Engineer: Which surface of the target does this 71-residue minibinder cover? The target is a YdhG-like domain-containing protein from Lactococcus.

Target sequence: MKEKRGAGMYISAEEIEDYIAQSPDPQLLRQVTQLVGTVFPEEDLRYFDNGRTFSALAVGSNPHPSPGYEEAGMLNISAQKNYVALYFYGSNVALQERFPKLAIGRGCLRIKNQKFFVKYAEDIRESLKMLSDDKPHDMRD

Starting binder: SNEVSLIISPKFGGLPIDIEIVFPKSMKEALKEAVKDEKGKQLIKDIARKALKDAGEPEPESIHLEVIDND

In silico complex, binder last:
């Protein structure tokens, strides 16, 4: 059950550009990252890597991080094998009204391809603006 | 695509992340049944908690399971 067959994506990169270049869809990841940059200051964007299982382009901060996630952001742009994920704090209720249910996970939006990105670009930007305007919430259960 | 994913989403310090395990699409209905069944769901979560611990991850606050089609 815990087999590595088709195991999850982990990219070990030197910095932002290297992370994008190594991703399965560099064009999509760059476009998503650029869209995030229209809402959040570009100087806040950084490469985060927990050294073993998770890496992302991170923006903002988490006031209550778990060990090893101190530098993860309030928003994290993560390359996965089959999509670009936006992981964030906050409720996904507003997302359910803007996006297909299959694109919405717990605390994330999954951008599967260019067609999805183009179709939903404005909804993505508006969702990011709402996130940018709110203070991070502690979403621990 | 001929693939389906089991998403295991642990939450760390309020941040849920995805761990994607890819299966042949023929497994889709079996996976959906396994995550709907409370015994199956708990078994998968227990395996995931052990794997996370063995990998050096912190104890997750919760684990969510999801099956997605990669078409």

Analyst: It covers target strands bearing Y83, Y87 and R110, and loops bearing R52, F54, Y69 and R106, a surface rich in aromatic rings and positive charge. All structures and binding outcomes here are computed, with no experiment behind them.

Engineer: The first step makes the binder mutations K11L and S62D. Is it predicted to attach better than before?

Analyst: No, about as before, so the starting design remains our baseline. K11 lies against the like-charged target R106, hydrogen-bonds to the M139 backbone and forms a salt bridge with D141. L11 only grazes R106, while D62 turns serine's hydrogen bond to that arginine into a salt bridge. Gains and losses may cancel.

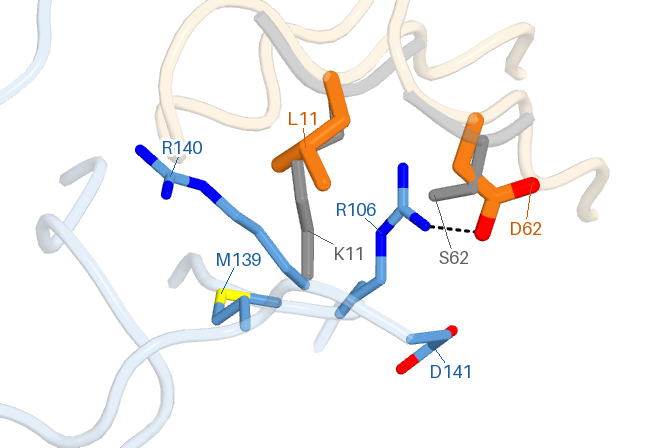
K11L and S62D near target R106, M139 and D141, with old side chains gray, new ones orange and target residues blue. Throughout, dashed lines are the polar contacts of just the one model drawn; the text follows the consensus of the predictions, so the two can differ.

Engineer: Would A55M be worth keeping?

Analyst: Not especially; predicted binding barely changes. In the binder's second helix, alanine skims target R52 and T53. Methionine rests against T53, apparently to little benefit.

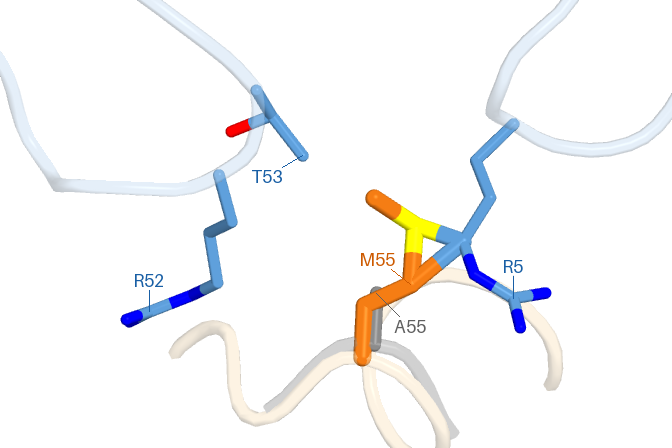
A55M with target R52 and T53.

Engineer: Which is predicted to bind more tightly, P10V or the baseline?

Analyst: Neither; they look equivalent, so proline stays. This first-strand residue only brushes target R106, and valine makes no lasting contact. Binder S9 and K11 lose contacts with R106, while binder F23 gains one with target K2.

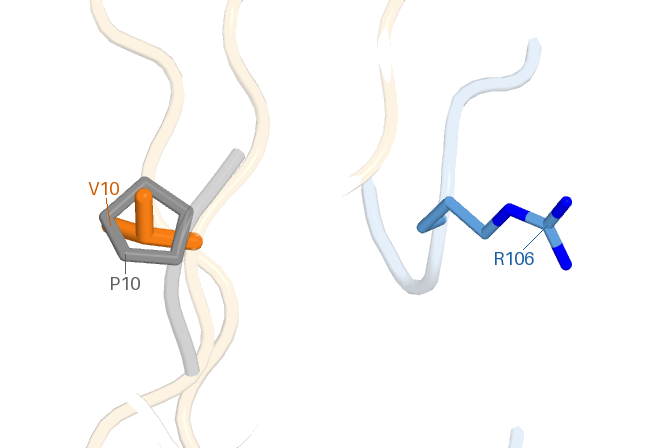
P10V with target R106.

Engineer: Would dropping K11M mean missing a better binder?

Analyst: Yes, keep it; predicted binding is far better, and it becomes the baseline. Methionine gives up lysine's bonds to target M139 and D141 but still lies against R106, plausibly preserving packing without charge repulsion. Binder S9 also gains packing with target R106, and binder I68 with target R110.

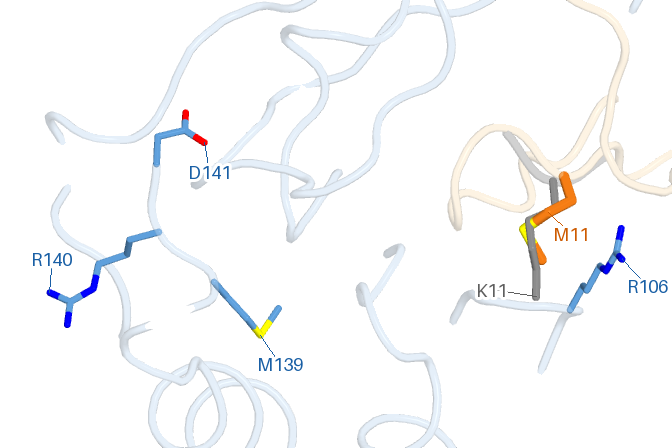
K11M with target R106, M139 and D141.

Engineer: Does the binder attach better after M11L?

Analyst: No, it is predicted to attach less well. Both side chains touch target R106, but binder S9 loses its packing there, and binder E3 and I7 lose contacts with target N82 and Y83. Flexible methionine may fit this pose better than branched leucine.

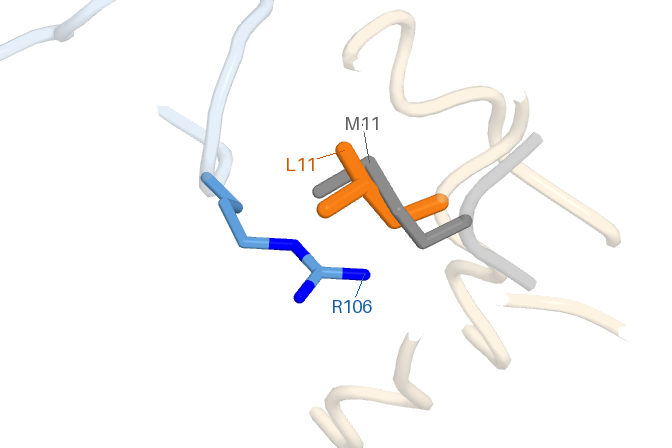
M11L with target R106.

Engineer: Would I7M, P16T, E20T and I21Y be worth adopting together?

Analyst: No, predicted binding declines sharply. Binder strand positions 7 and 20 both loosen their hold on target Y83, and T20 lacks glutamate's hydrogen bonds to target K81 and N82. Loop residue T16 keeps target R106 but loses G107. Y21 reaches target G6, which seems poor compensation, though no single mutation can be blamed.

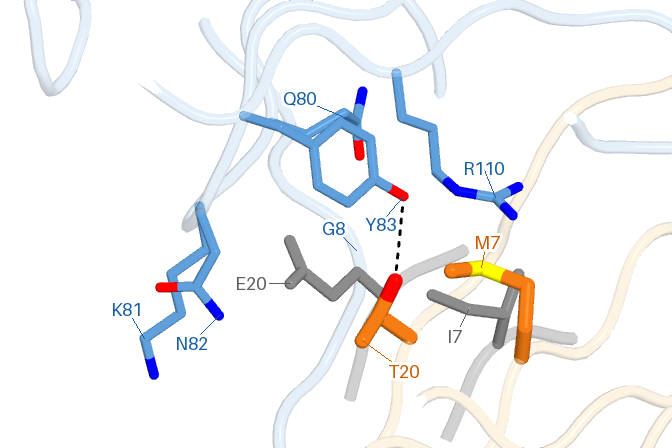
E20T and I7M with target K81, N82, Y83 and R110.

Engineer: Compare G13R plus I17M with the baseline. Which has the tighter predicted binding?

Analyst: The baseline, by far. In the binder's loop, the G13 backbone hydrogen-bonds to target N62 and S66, and arginine retains only the S66 bond. M17 meets target F54 as isoleucine does. Glycine may allow a turn that arginine strains, but this step doesn't separate the two mutations.

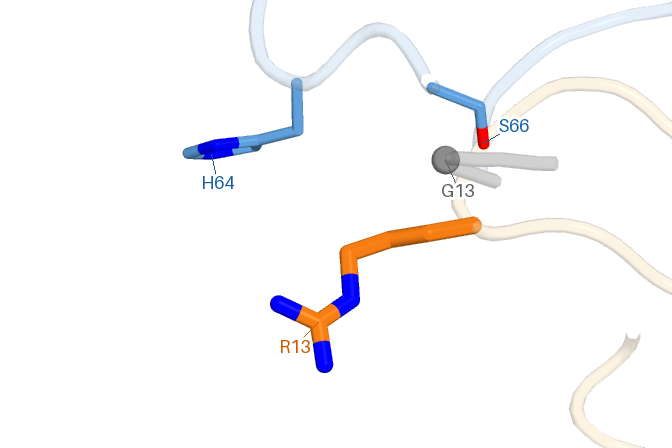
G13R with target H64 and S66.

Engineer: If I pass over I7Y with F12H, do I miss a better binder?

Analyst: No, drop the pair; predicted binding declines. Y7 keeps isoleucine's contact with target Y83 and adds R110, while H12 sits against target Y69 as phenylalanine does. The cost may lie in histidine's greater polarity, or in the bonds that binder E3 and S9 lose.

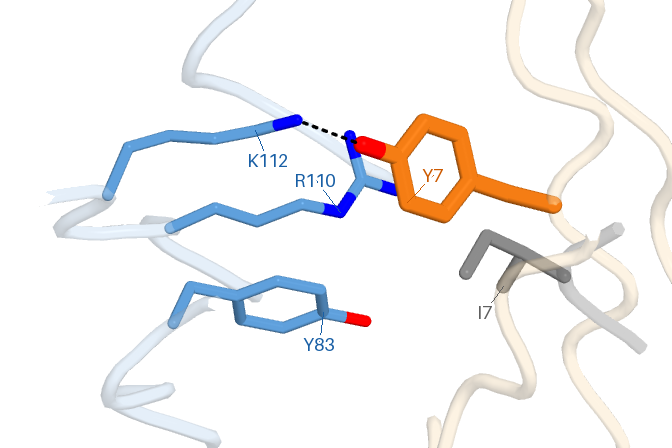
I7Y with target Y83, R110 and K112.

Engineer: Does A55G make the binder attach better?

Analyst: No, modelled attachment weakens. Alanine's faint contact with target R52 and T53 shrinks to R52 alone, which explains little. Glycine may destabilize the binder's helix.

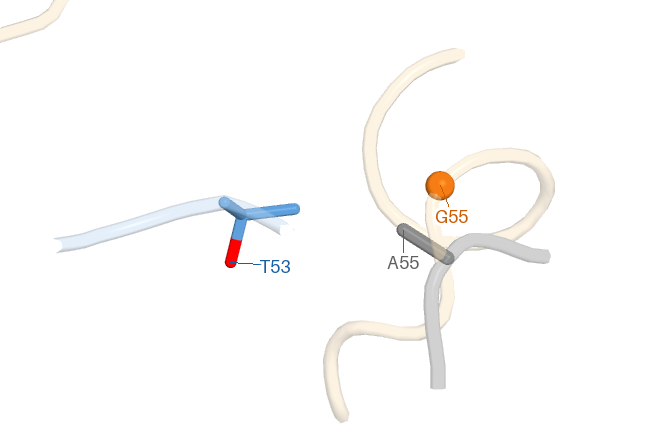
A55G with target T53.

Engineer: Would a step combining E3H, I7L, F12V and I21L be worth keeping?

Analyst: No, predicted binding falls steeply. In the baseline, E3 bonds to target K81 and N82, I7 and F12 meet target Y83 and Y69 respectively, and I21 has no stable contact. The variant cannot be placed reliably on the target, so its contacts are unknown.

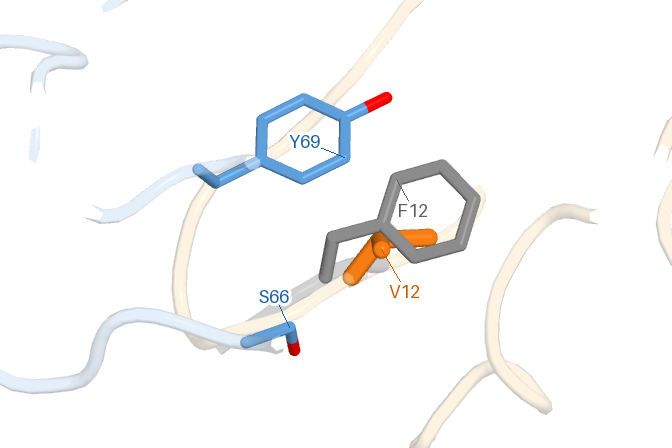
F12V with target S66 and Y69.

Engineer: Which is expected to bind more tightly, the baseline or a variant with P16R, P24E, G56Y and S62E?

Analyst: The baseline, by a wide margin. There, P16 lies against target R106 and G107, the G56 backbone bonds to target R52, S62 bonds to target R106, and P24 has no regular partner. The variant's placement is uncertain, so repulsion between binder R16 and target R106 is only a guess.

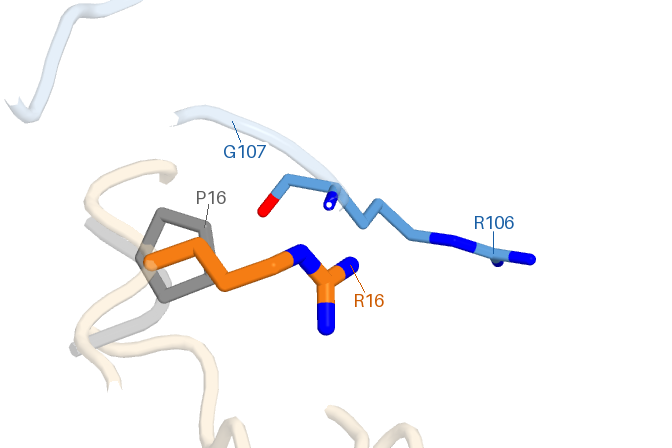
P16R with target R106 and G107.

Engineer: Would discarding the set E3D, I19V, E20D and I68Y cost me a better binder?

Analyst: No, let it go; computed binding is weaker. The shorter acids seem to lack reach: both lose target K81 and N82, although D20 hydrogen-bonds to target Y83. Y68 trades packing against target Y83 and R110 for a glancing touch on L102. Binder position 19 stays marginal.

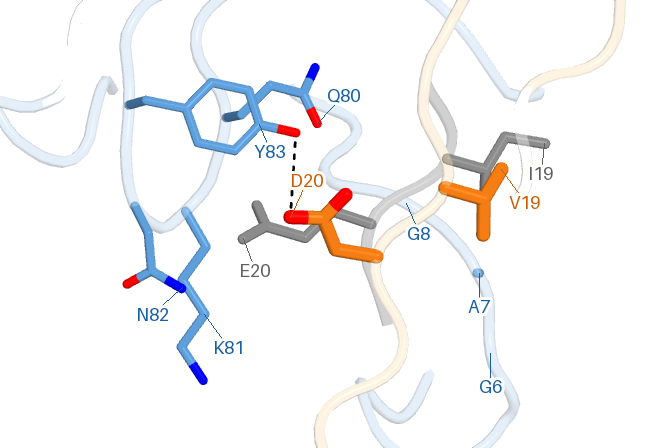
E20D and I19V with target G8, K81, N82 and Y83.

Engineer: After I7F, P16W, L43I and D71N, does the binder attach better?

Analyst: Yes, it is predicted to, and all four enter the baseline. The pose shifts. F7 spans target Y83 and R110, where isoleucine meets only Y83, and W16 takes proline's place against target R106 and G107. Binder position 43 stays off the interface, and N71 loses a backbone bond to target K112. Aromatic rings pair well with arginine, which may explain the gain, but neither ring is tested alone here.

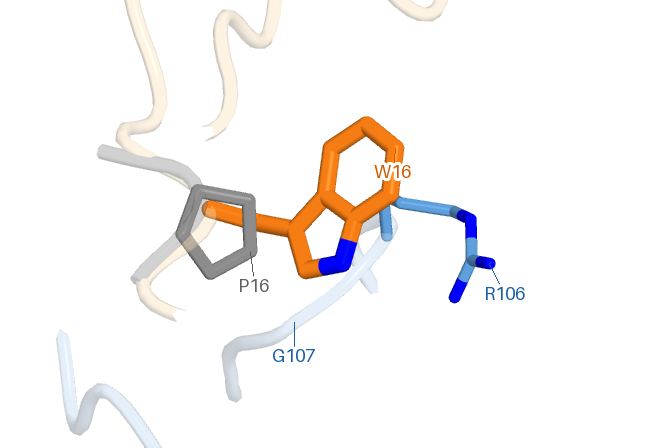
P16W with target R106 and G107.

Engineer: Would A51V with A55L be worth adopting?

Analyst: No, predicted binding declines. Helix position 51 makes no steady contact either way. L55 presses on target T53, which alanine only skims, but binder L15 and E20 lose packing with target Y69 and Y83. Added bulk may nudge the binder out of place.

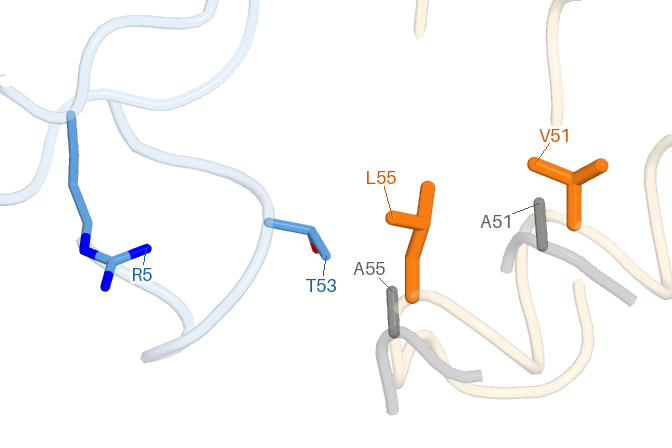
A55L and A51V with target R5 and T53.

Engineer: Between M11L plus I68V and the baseline, which has the tighter predicted binding?

Analyst: The variant, which becomes the baseline. In the shifted pose M11 has no steady partner, whereas L11 reaches target M139. V68 keeps isoleucine's contact with target L102. Binder E57 gains a salt bridge to target R52, and binder H64 a hydrogen bond to target D141. The new surroundings may explain why leucine fares differently now, although V68 could contribute.

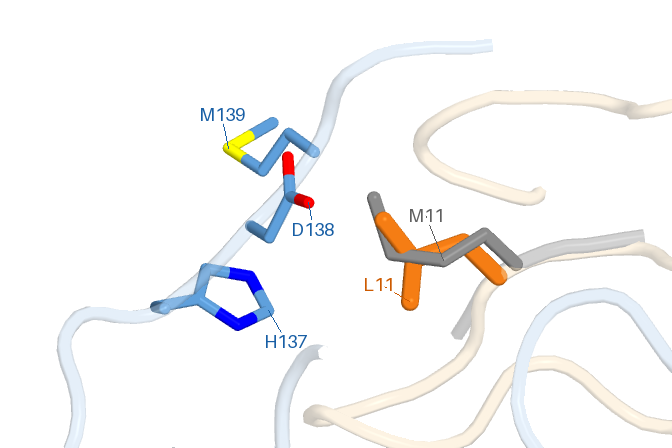
M11L with target H137, D138 and M139.

Engineer: Would leaving out F7Q mean missing a better binder?

Analyst: No, drop it; predicted binding is far worse. Glutamine hydrogen-bonds to target R110 but gives up the ring's packing against Y83 and R110, and binder W16, D18 and E20 lose hydrogen bonds. This suggests that nonpolar bulk here supports the surrounding interface.

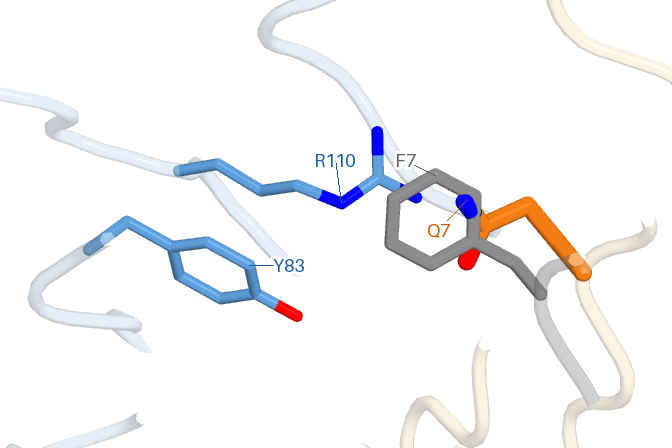
F7Q with target Y83 and R110.

Engineer: Does the binder attach better with I19F and I21L?

Analyst: No, modelled attachment is much weaker. The two second-strand isoleucines only brush target G8 and R5. F19 now settles against target T53, and L21 against target R5 and G6, but binder L11 loses target M139, and binder W16 and D18 lose hydrogen bonds. The new contacts seem to disturb more useful ones.

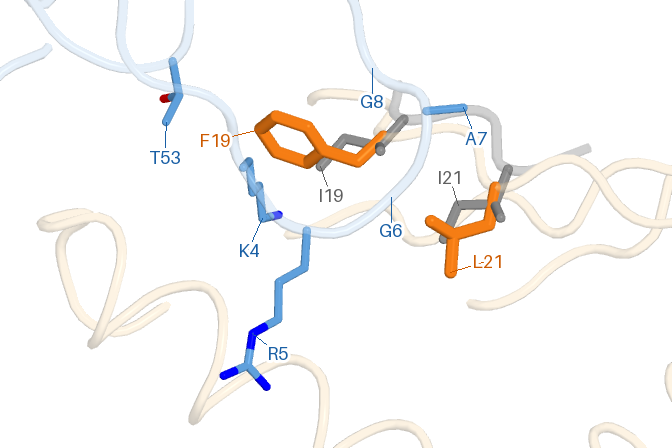
I19F and I21L with target R5, G6, G8 and T53.

Engineer: Which design comes out best overall?

Analyst: The one carrying I7F, K11L, P16W, L43I, I68V and D71N. It is predicted to bind far better than the start, with a confidently modelled interface.

Final binder: SNEVSLFISPLFGGLWIDIEIVFPKSMKEALKEAVKDEKGKQIIKDIARKALKDAGEPEPESIHLEVVDNN

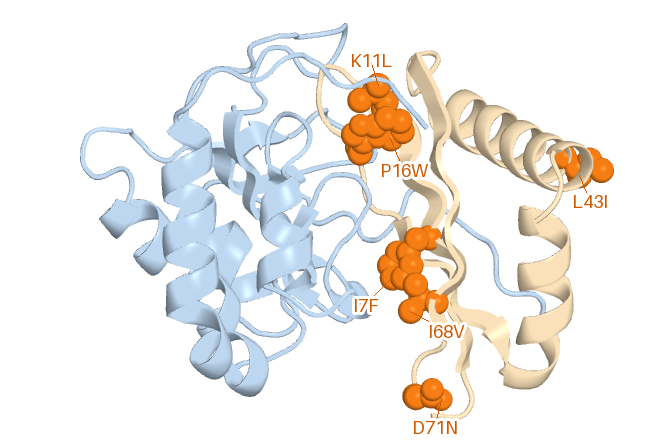
The final complex, with the target pale blue, the binder pale orange and side chains that differ from the start as orange spheres.

Engineer: What does this target want from a binder?

Analyst: The predictions favor nonpolar packing backed by well-placed acids. Binder F7 covers target Y83 and R110, and binder W16 covers target R106, G107, M139 and R140. Binder F12 meets target Y69, while binder L15 and I17 share target F54. Position 11 does best uncharged and hydrophobic, with methionine or leucine depending on context.

Among the binder's acids, D18 and E66 pair with target R110, and E57 with target R52, though their value is inferred from contacts alone. Binder E20 reaches target N82 and Y83, and the glycines at binder positions 13 and 56 supply backbone hydrogen bonds.

The predictions disfavor glutamine at binder position 7 and glycine at helix position 55. Less certainly, since the mutations come in groups, they discourage replacing G13, shortening E20 or putting large rings at 19 or 21. An added contact appears to help only when the rest of the interface can accommodate it.